Engineer: The target is an archaeal rhodanese domain-containing protein: MIKHWRATLKLLSSLGKSEEFEWSEITVDELFERVNSDQPPLLIDVRSPKEFNEGYGHLPNARSIPVLKIESHLEDLESFKEKEIVTMCPGGGLSLVAVDILEKAGFKDVKSLKGGTDLWHQSGYPTTIPNMDEGE

The starting nanobody, numbered sequentially rather than by an antibody scheme, is: DVQLVESGGGVVQPGGSLRLSCVASGYTVSRLNVGWYRQAPGKEREKVAHILTDGSAYYADSAKGRFTISRDESKNTVYLQMNSLRPEDTAAYYCRAHRANRYPLYWGQGTLVTVSS

In silico complex, binder last:
Amino acid sequence: MIKHWRATLKLLSSLGKSEEFEWSEITVDELFERVNSDQPPLLIDVRSPKEFNEGYGHLPNARSIPVLKIESHLEDLESFKEKEIVTMCPGGGLSLVAVDILEKAGFKDVKSLKGGTDLWHQSGYPTTIPNMDEGE
Amino acid sequence: DVQLVESGGGVVQPGGSLRLSCVASGYTVSRLNVGWYRQAPGKEREKVAHILTDGSAYYADSAKGRFTISRDESKNTVYLQMNSLRPEDTAAYYCRAHRANRYPLYWGQGTLVTVSS
């Protein structure tokens, strides 16, 4: 596995979704394979709590940690420093900032979901809304 | 447990049509995300179309304009209407579903479509 430190440079460029971001990214098809594996990744949804809880909802088992709150949650995430982590937002841009924050805090295996939760949902992959889907 | 049974495959000439059916049991089809996939000999399996619980339908580029995915809740069935068939559409066609809010996948056993003159 090759780690890439270019997320910081990508943030400075403000151009975003260049091919350079693909090294810190995972596709929806790849993530779907990973969530169905024996060691699924930790899923961090960096959208607002409203987006997380309404609309199409969020990826099952995702944690709601808005990007601006990630640093205050680092202690809670300490046990995942060596684990696979995937960050996500609606389009996949803001979750790259989350990758940078986590990498700088010592997390070893962090990727952003390319195309975000919007592409995940459009691709027919599972989403859930708390309290409405949990009783099925 | 969700079970999926495909039917409607067969041999047709180029330009012909077929309607594939995927009958679900064990769960209501209205709460499943359902897709059709195909695998030609020597090729990787590829998505053809899928339909979400809200009825929104999505198509691969190879299927757009020729294929239509639809759902009949009264029969707990998802259909793939395939028109203007070409030899390159020859493949085993599979129905795949998951509960809209759950990761486990269910696959049918497939139905064979052969397009040849």

All structures and binding outcomes here come from a model's predictions, and none is measured experimentally.

What does p.Pro104Gly do in the binder's CDR3?

Analyst: It is predicted to bind better, and this candidate becomes the parent sequence. The model cannot place the starting nanobody reliably, but with Gly104 it finds a pose where that residue's backbone hydrogen bonds to the target's Asn36. Proline restricts the backbone, so glycine probably frees the loop to settle against this helix.

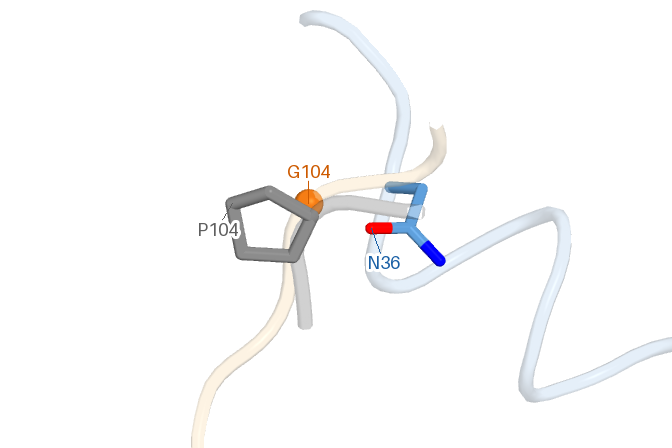
The p.Pro104Gly site beside Asn36, with the old side chain gray, the new one orange and target residues blue. In every panel, a dashed line is a polar contact in that particular model; some don't hold up in repeat predictions, and the text doesn't count them.

Engineer: And p.Ala100Pro, in the same loop?

Analyst: Computed binding goes down. Ala100 forms a backbone-to-backbone hydrogen bond with the target's Thr127, whereas proline, which has no amide hydrogen to donate, merely grazes Gly124. The pose shifts: the binder's Lys47 gains a salt bridge to the target's Asp29, but its Glu44 approaches the like-charged Glu30 and its Asn101 leaves Asp133. We keep alanine.

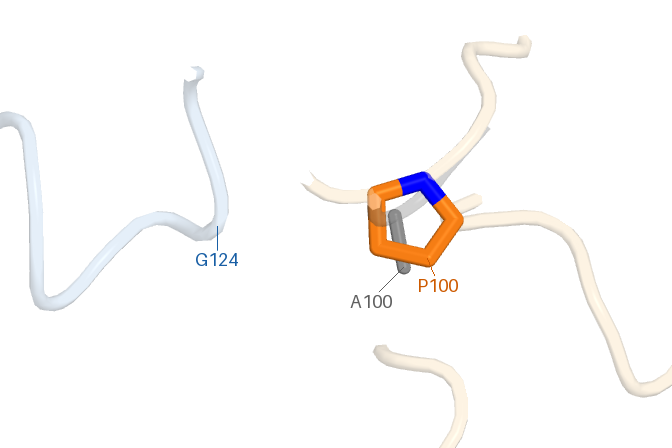
The p.Ala100Pro site near target Gly124, with the old binder laid onto the new pose.

Engineer: What happens with p.Tyr103Ala?

Analyst: The candidate is far less likely to bind, by the model. This CDR3 tyrosine rests against the target's Val35, Pro60, Trp120 and Pro126 and hydrogen bonds to the Pro60 backbone. With alanine, no dependable pose emerges, which suggests that the large ring anchors the loop in this hydrophobic patch.

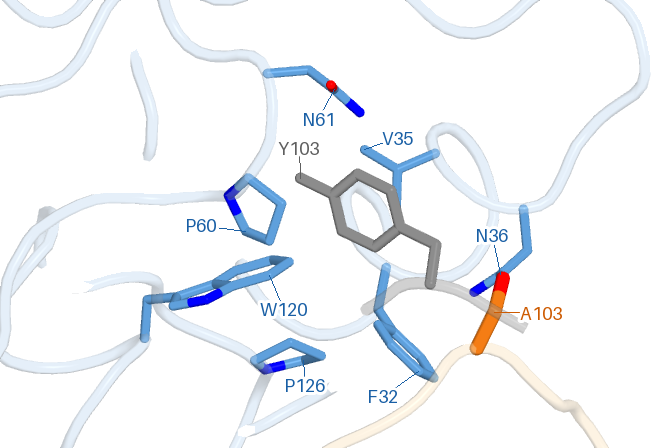
The p.Tyr103Ala site among target residues including Val35, Pro60, Trp120 and Pro126.

Engineer: How about p.Tyr27His, in CDR1?

Analyst: Computed binding is essentially unchanged. Either ring only brushes the target's Glu136, and the loss of contact between the binder's Asn101 and the target's Asp133 has little apparent cost. The parent sequence keeps tyrosine.

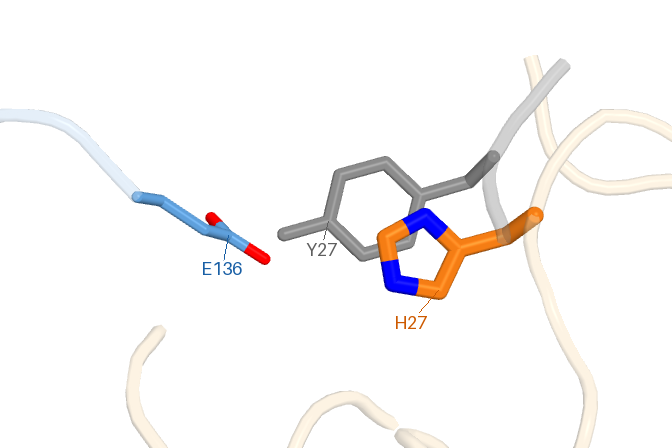
The p.Tyr27His site near target Glu136.

Engineer: What about p.Arg96Gln, at the base of CDR3?

Analyst: It is predicted to destabilize the complex, so we drop it. Arg96 just reaches the target's Phe32 and Tyr125, while the shorter, neutral glutamine makes no lasting contact. Arginine's reach or charge may help near these aromatic rings, though such light contacts are thin evidence.

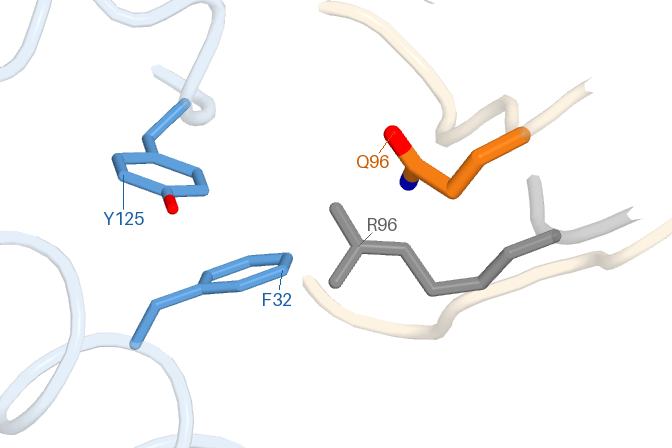
The p.Arg96Gln site with target Phe32 and Tyr125.

Engineer: And p.Arg99Leu, further along CDR3?

Analyst: It is computed to be neutral and is not carried forward. Both side chains only skim the target's Pro126, so the charge here seems to matter little. The binder's Arg96 settles against the target's Phe32, without a clear benefit.

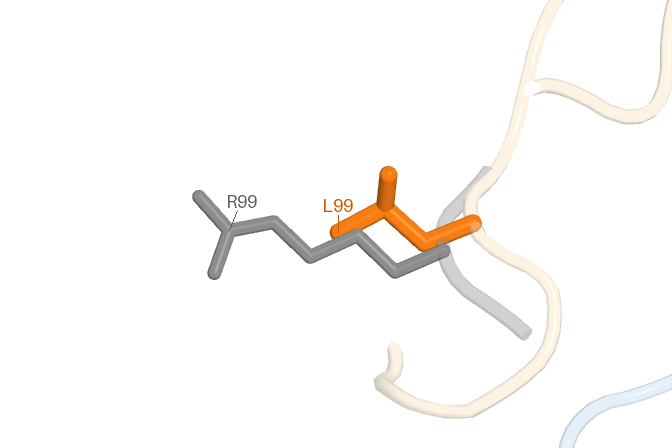
The p.Arg99Leu site, with no target residue close enough to be drawn.

Engineer: What does p.Leu105Tyr do?

Analyst: Computed binding goes up, and the mutation joins p.Pro104Gly in the parent sequence. Leu105, in CDR3, lies against the target's Phe32; tyrosine keeps that contact and extends to Asn36. The broader ring probably covers more of this helix face, even though the binder's Asn101 loses contact with the target's Asp133.

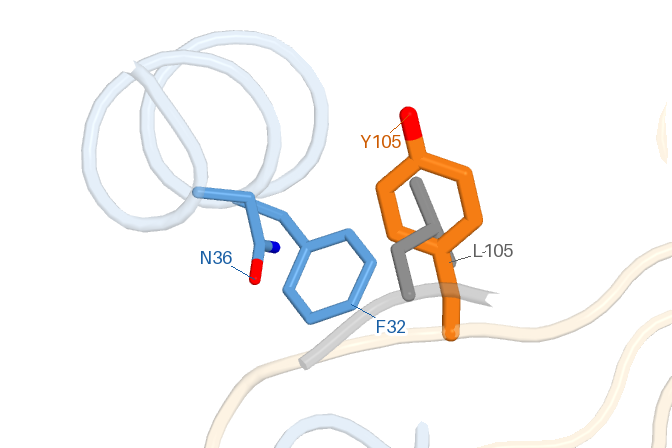
The p.Leu105Tyr site with target Phe32 and Asn36.

Engineer: How does p.Tyr103Met fare?

Analyst: It is predicted to bind far worse, so tyrosine stays. Methionine still meets the target's Val35, Pro60, Trp120 and Pro126, but the hydrogen bond to the Pro60 backbone disappears. Hydrophobic contact alone seems insufficient; the hydrogen bond, the rigid ring or both probably matter.

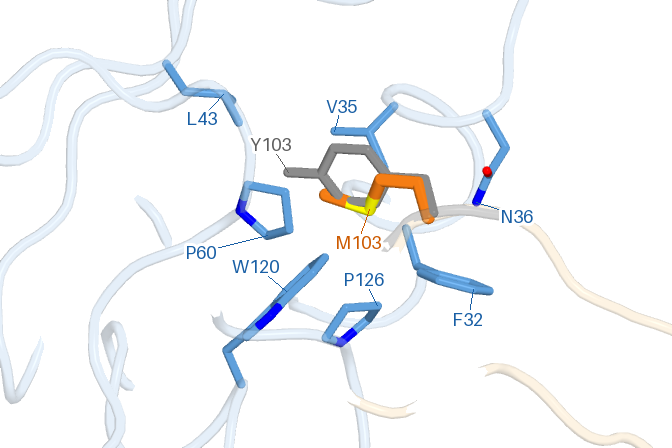
The p.Tyr103Met site among target residues including Val35, Pro60, Trp120 and Pro126.

Engineer: What about p.His98Ile, also in CDR3?

Analyst: The candidate is far more likely to bind, by the model, and becomes the parent sequence. His98 contacts the target's Phe32, Gly124 and Tyr125 and hydrogen bonds to the Gly124 backbone. Isoleucine gives up Gly124 entirely, keeps both aromatic neighbors and adds Pro126. These largely nonpolar surroundings plausibly suit a branched hydrocarbon better than a polar ring, even at the price of a hydrogen bond.

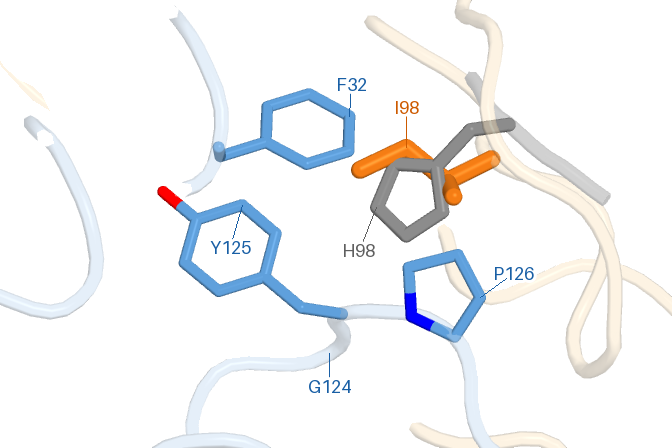
The p.His98Ile site with target Phe32, Gly124, Tyr125 and Pro126.

Engineer: Over in CDR2, what does p.Leu52Trp do?

Analyst: It is computed to be strongly unfavorable. Leu52 lightly touches the target's His121, Gln122 and Gly124. Tryptophan presses against Gln122 and Gly124 and hydrogen bonds to the His121 backbone, but its neighbors lose out. The binder's His50 gives up its hydrogen bond to the Gln122 backbone and its contact with Ser123, and the binder's Tyr58 leaves Gln122. The bulky ring probably pushes them away, and we keep leucine.

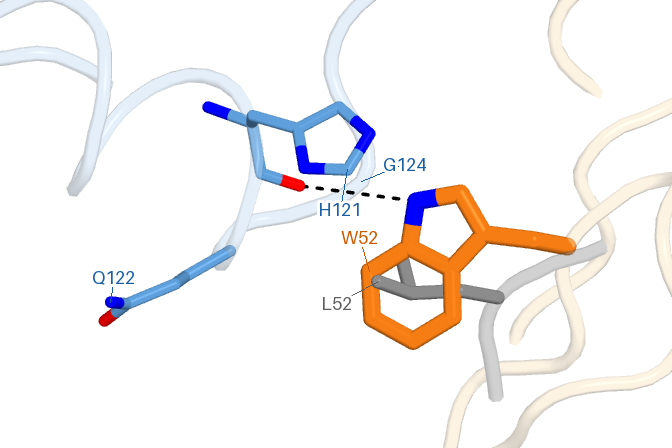
The p.Leu52Trp site with target His121, Gln122 and Gly124.

Engineer: And p.Tyr103Met, now that the parent sequence has Ile98?

Analyst: It is again predicted to bind worse, though by less than before, and is set aside. Methionine keeps tyrosine's hydrophobic partners and adds the target's Phe32, but still lacks the hydrogen bond to the Pro60 backbone. Ile98 may cushion the loss.

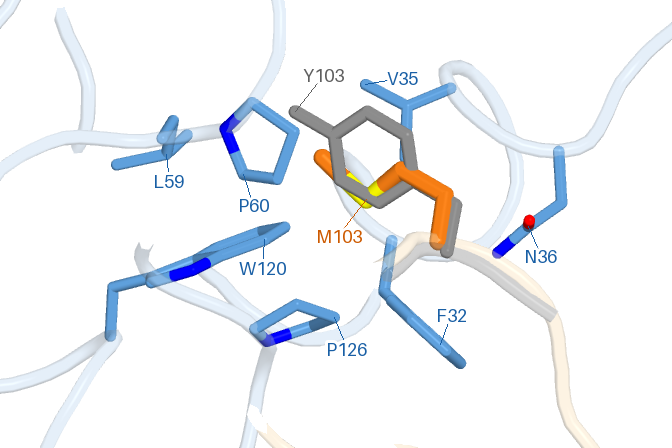
The p.Tyr103Met site in the Ile98 background, with target residues including Phe32, Val35, Pro60, Trp120 and Pro126.

Engineer: What happens with p.Tyr105Pro?

Analyst: Computed binding goes down sharply, so Tyr105 remains. Proline holds on to the target's Phe32 but loses Asn36, and a new hydrogen bond from the binder's Asn101 to the target's Asp133 backbone does not compensate. Besides covering less surface, proline may constrain the loop next to the binder's Gly104.

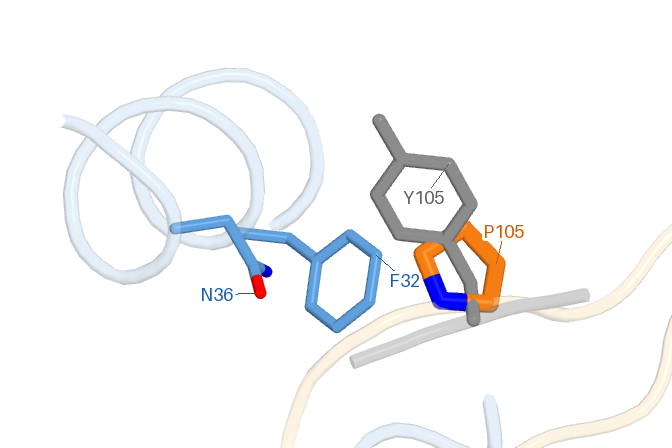
The p.Tyr105Pro site with target Phe32 and Asn36.

Engineer: How about p.Arg102Ser?

Analyst: That is predicted to destabilize the complex, and we leave it out. In CDR3, Arg102 lies along the target's Glu136, whereas serine only grazes Pro60 and Pro126. The binder's Asn101 gains a hydrogen bond to the target's Thr127 backbone, but a long, positive side chain probably suits the acidic tail better.

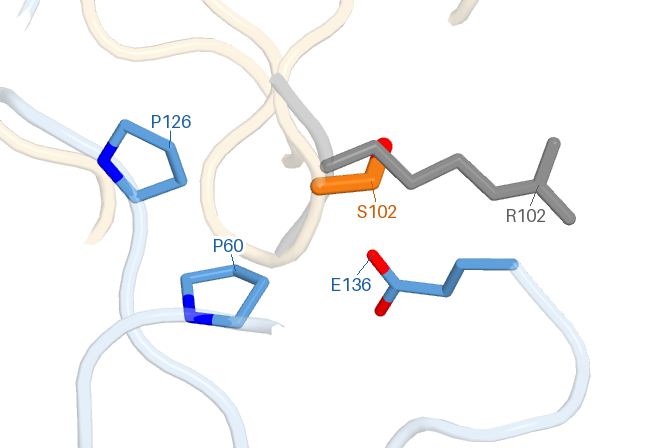
The p.Arg102Ser site with target Pro60, Pro126 and Glu136.

Engineer: What does p.Ala100Trp do?

Analyst: It is predicted to bind about as well, so alanine stays. Tryptophan preserves the backbone hydrogen bond with the target's Thr127 and adds contact with Met132. Together with the proline result, this suggests that the backbone matters more here than side-chain size.

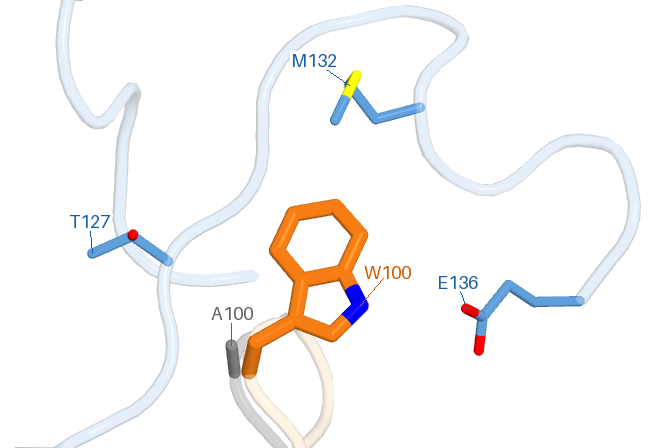
The p.Ala100Trp site with target Thr127, Met132 and Glu136.

Engineer: And p.Asn33Thr, in CDR1?

Analyst: The mutation is computed to be unfavorable and is not kept. Both residues sit against the target's Gly124 and hydrogen bond to its backbone, so the contacts do not explain the difference.

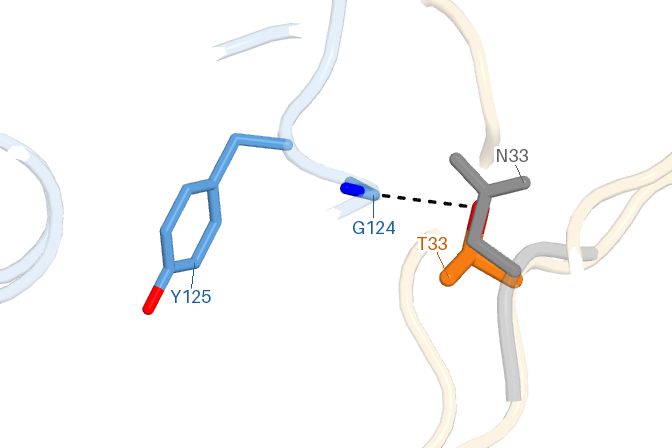
The p.Asn33Thr site with target Gly124 and Tyr125.

Engineer: What about p.Tyr105Phe?

Analyst: Computed binding holds steady, and the parent sequence keeps tyrosine. Phenylalanine covers the target's Phe32 and Asn36 just as tyrosine does, so the ring appears to do the work and the hydroxyl seems dispensable.

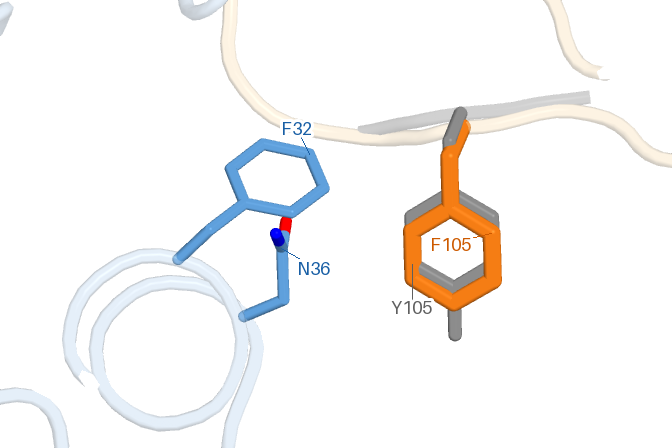
The p.Tyr105Phe site with target Phe32 and Asn36.

Engineer: Which design comes out best overall?

Analyst: The one carrying p.His98Ile/p.Pro104Gly/p.Leu105Tyr, which is predicted to bind far better than the start, with a confidently modelled interface.

Its sequence is: DVQLVESGGGVVQPGGSLRLSCVASGYTVSRLNVGWYRQAPGKEREKVAHILTDGSAYYADSAKGRFTISRDESKNTVYLQMNSLRPEDTAAYYCRAIRANRYGYYWGQGTLVTVSS

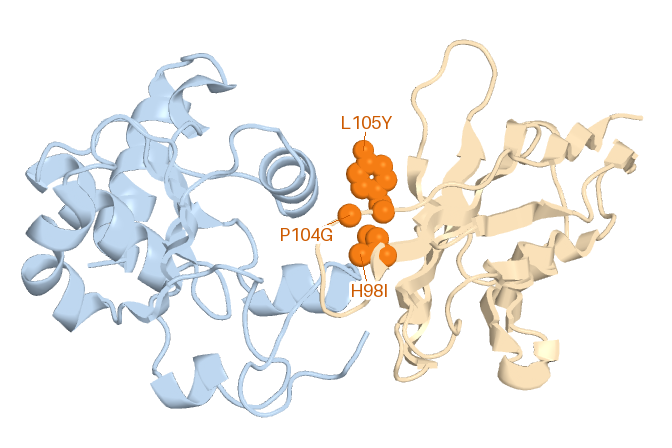
The whole final complex, with the target pale blue, the binder pale orange and the side chains that differ from the start as orange spheres.

Engineer: So what does this target want from a binder?

Analyst: The predictions favor a CDR3 that covers the target's hydrophobic patch and hydrogen bonds to the backbone around it. They favor tyrosine at binder position 103, set among Val35, Pro60, Trp120 and Pro126; nonpolar isoleucine at 98, against Phe32, Tyr125 and Pro126; and an aromatic ring at 105, over Phe32 and Asn36. Glycine suits 104, and position 100 needs a backbone free to pair with the target's Thr127.

Around that core, they favor keeping the binder's Arg96, Arg102 and Asn33. Its Asn101 and Tyr27 reach the target's acidic tail, while its Lys47, His50 and Tyr58 hold the target's Gln122 and Ser123. The substitutions tried at binder positions 27 and 99 make little difference.

The predictions argue against proline at 100, 104 or 105, alanine or methionine at 103, and tryptophan's bulk at 52, where new contacts come at the expense of established ones.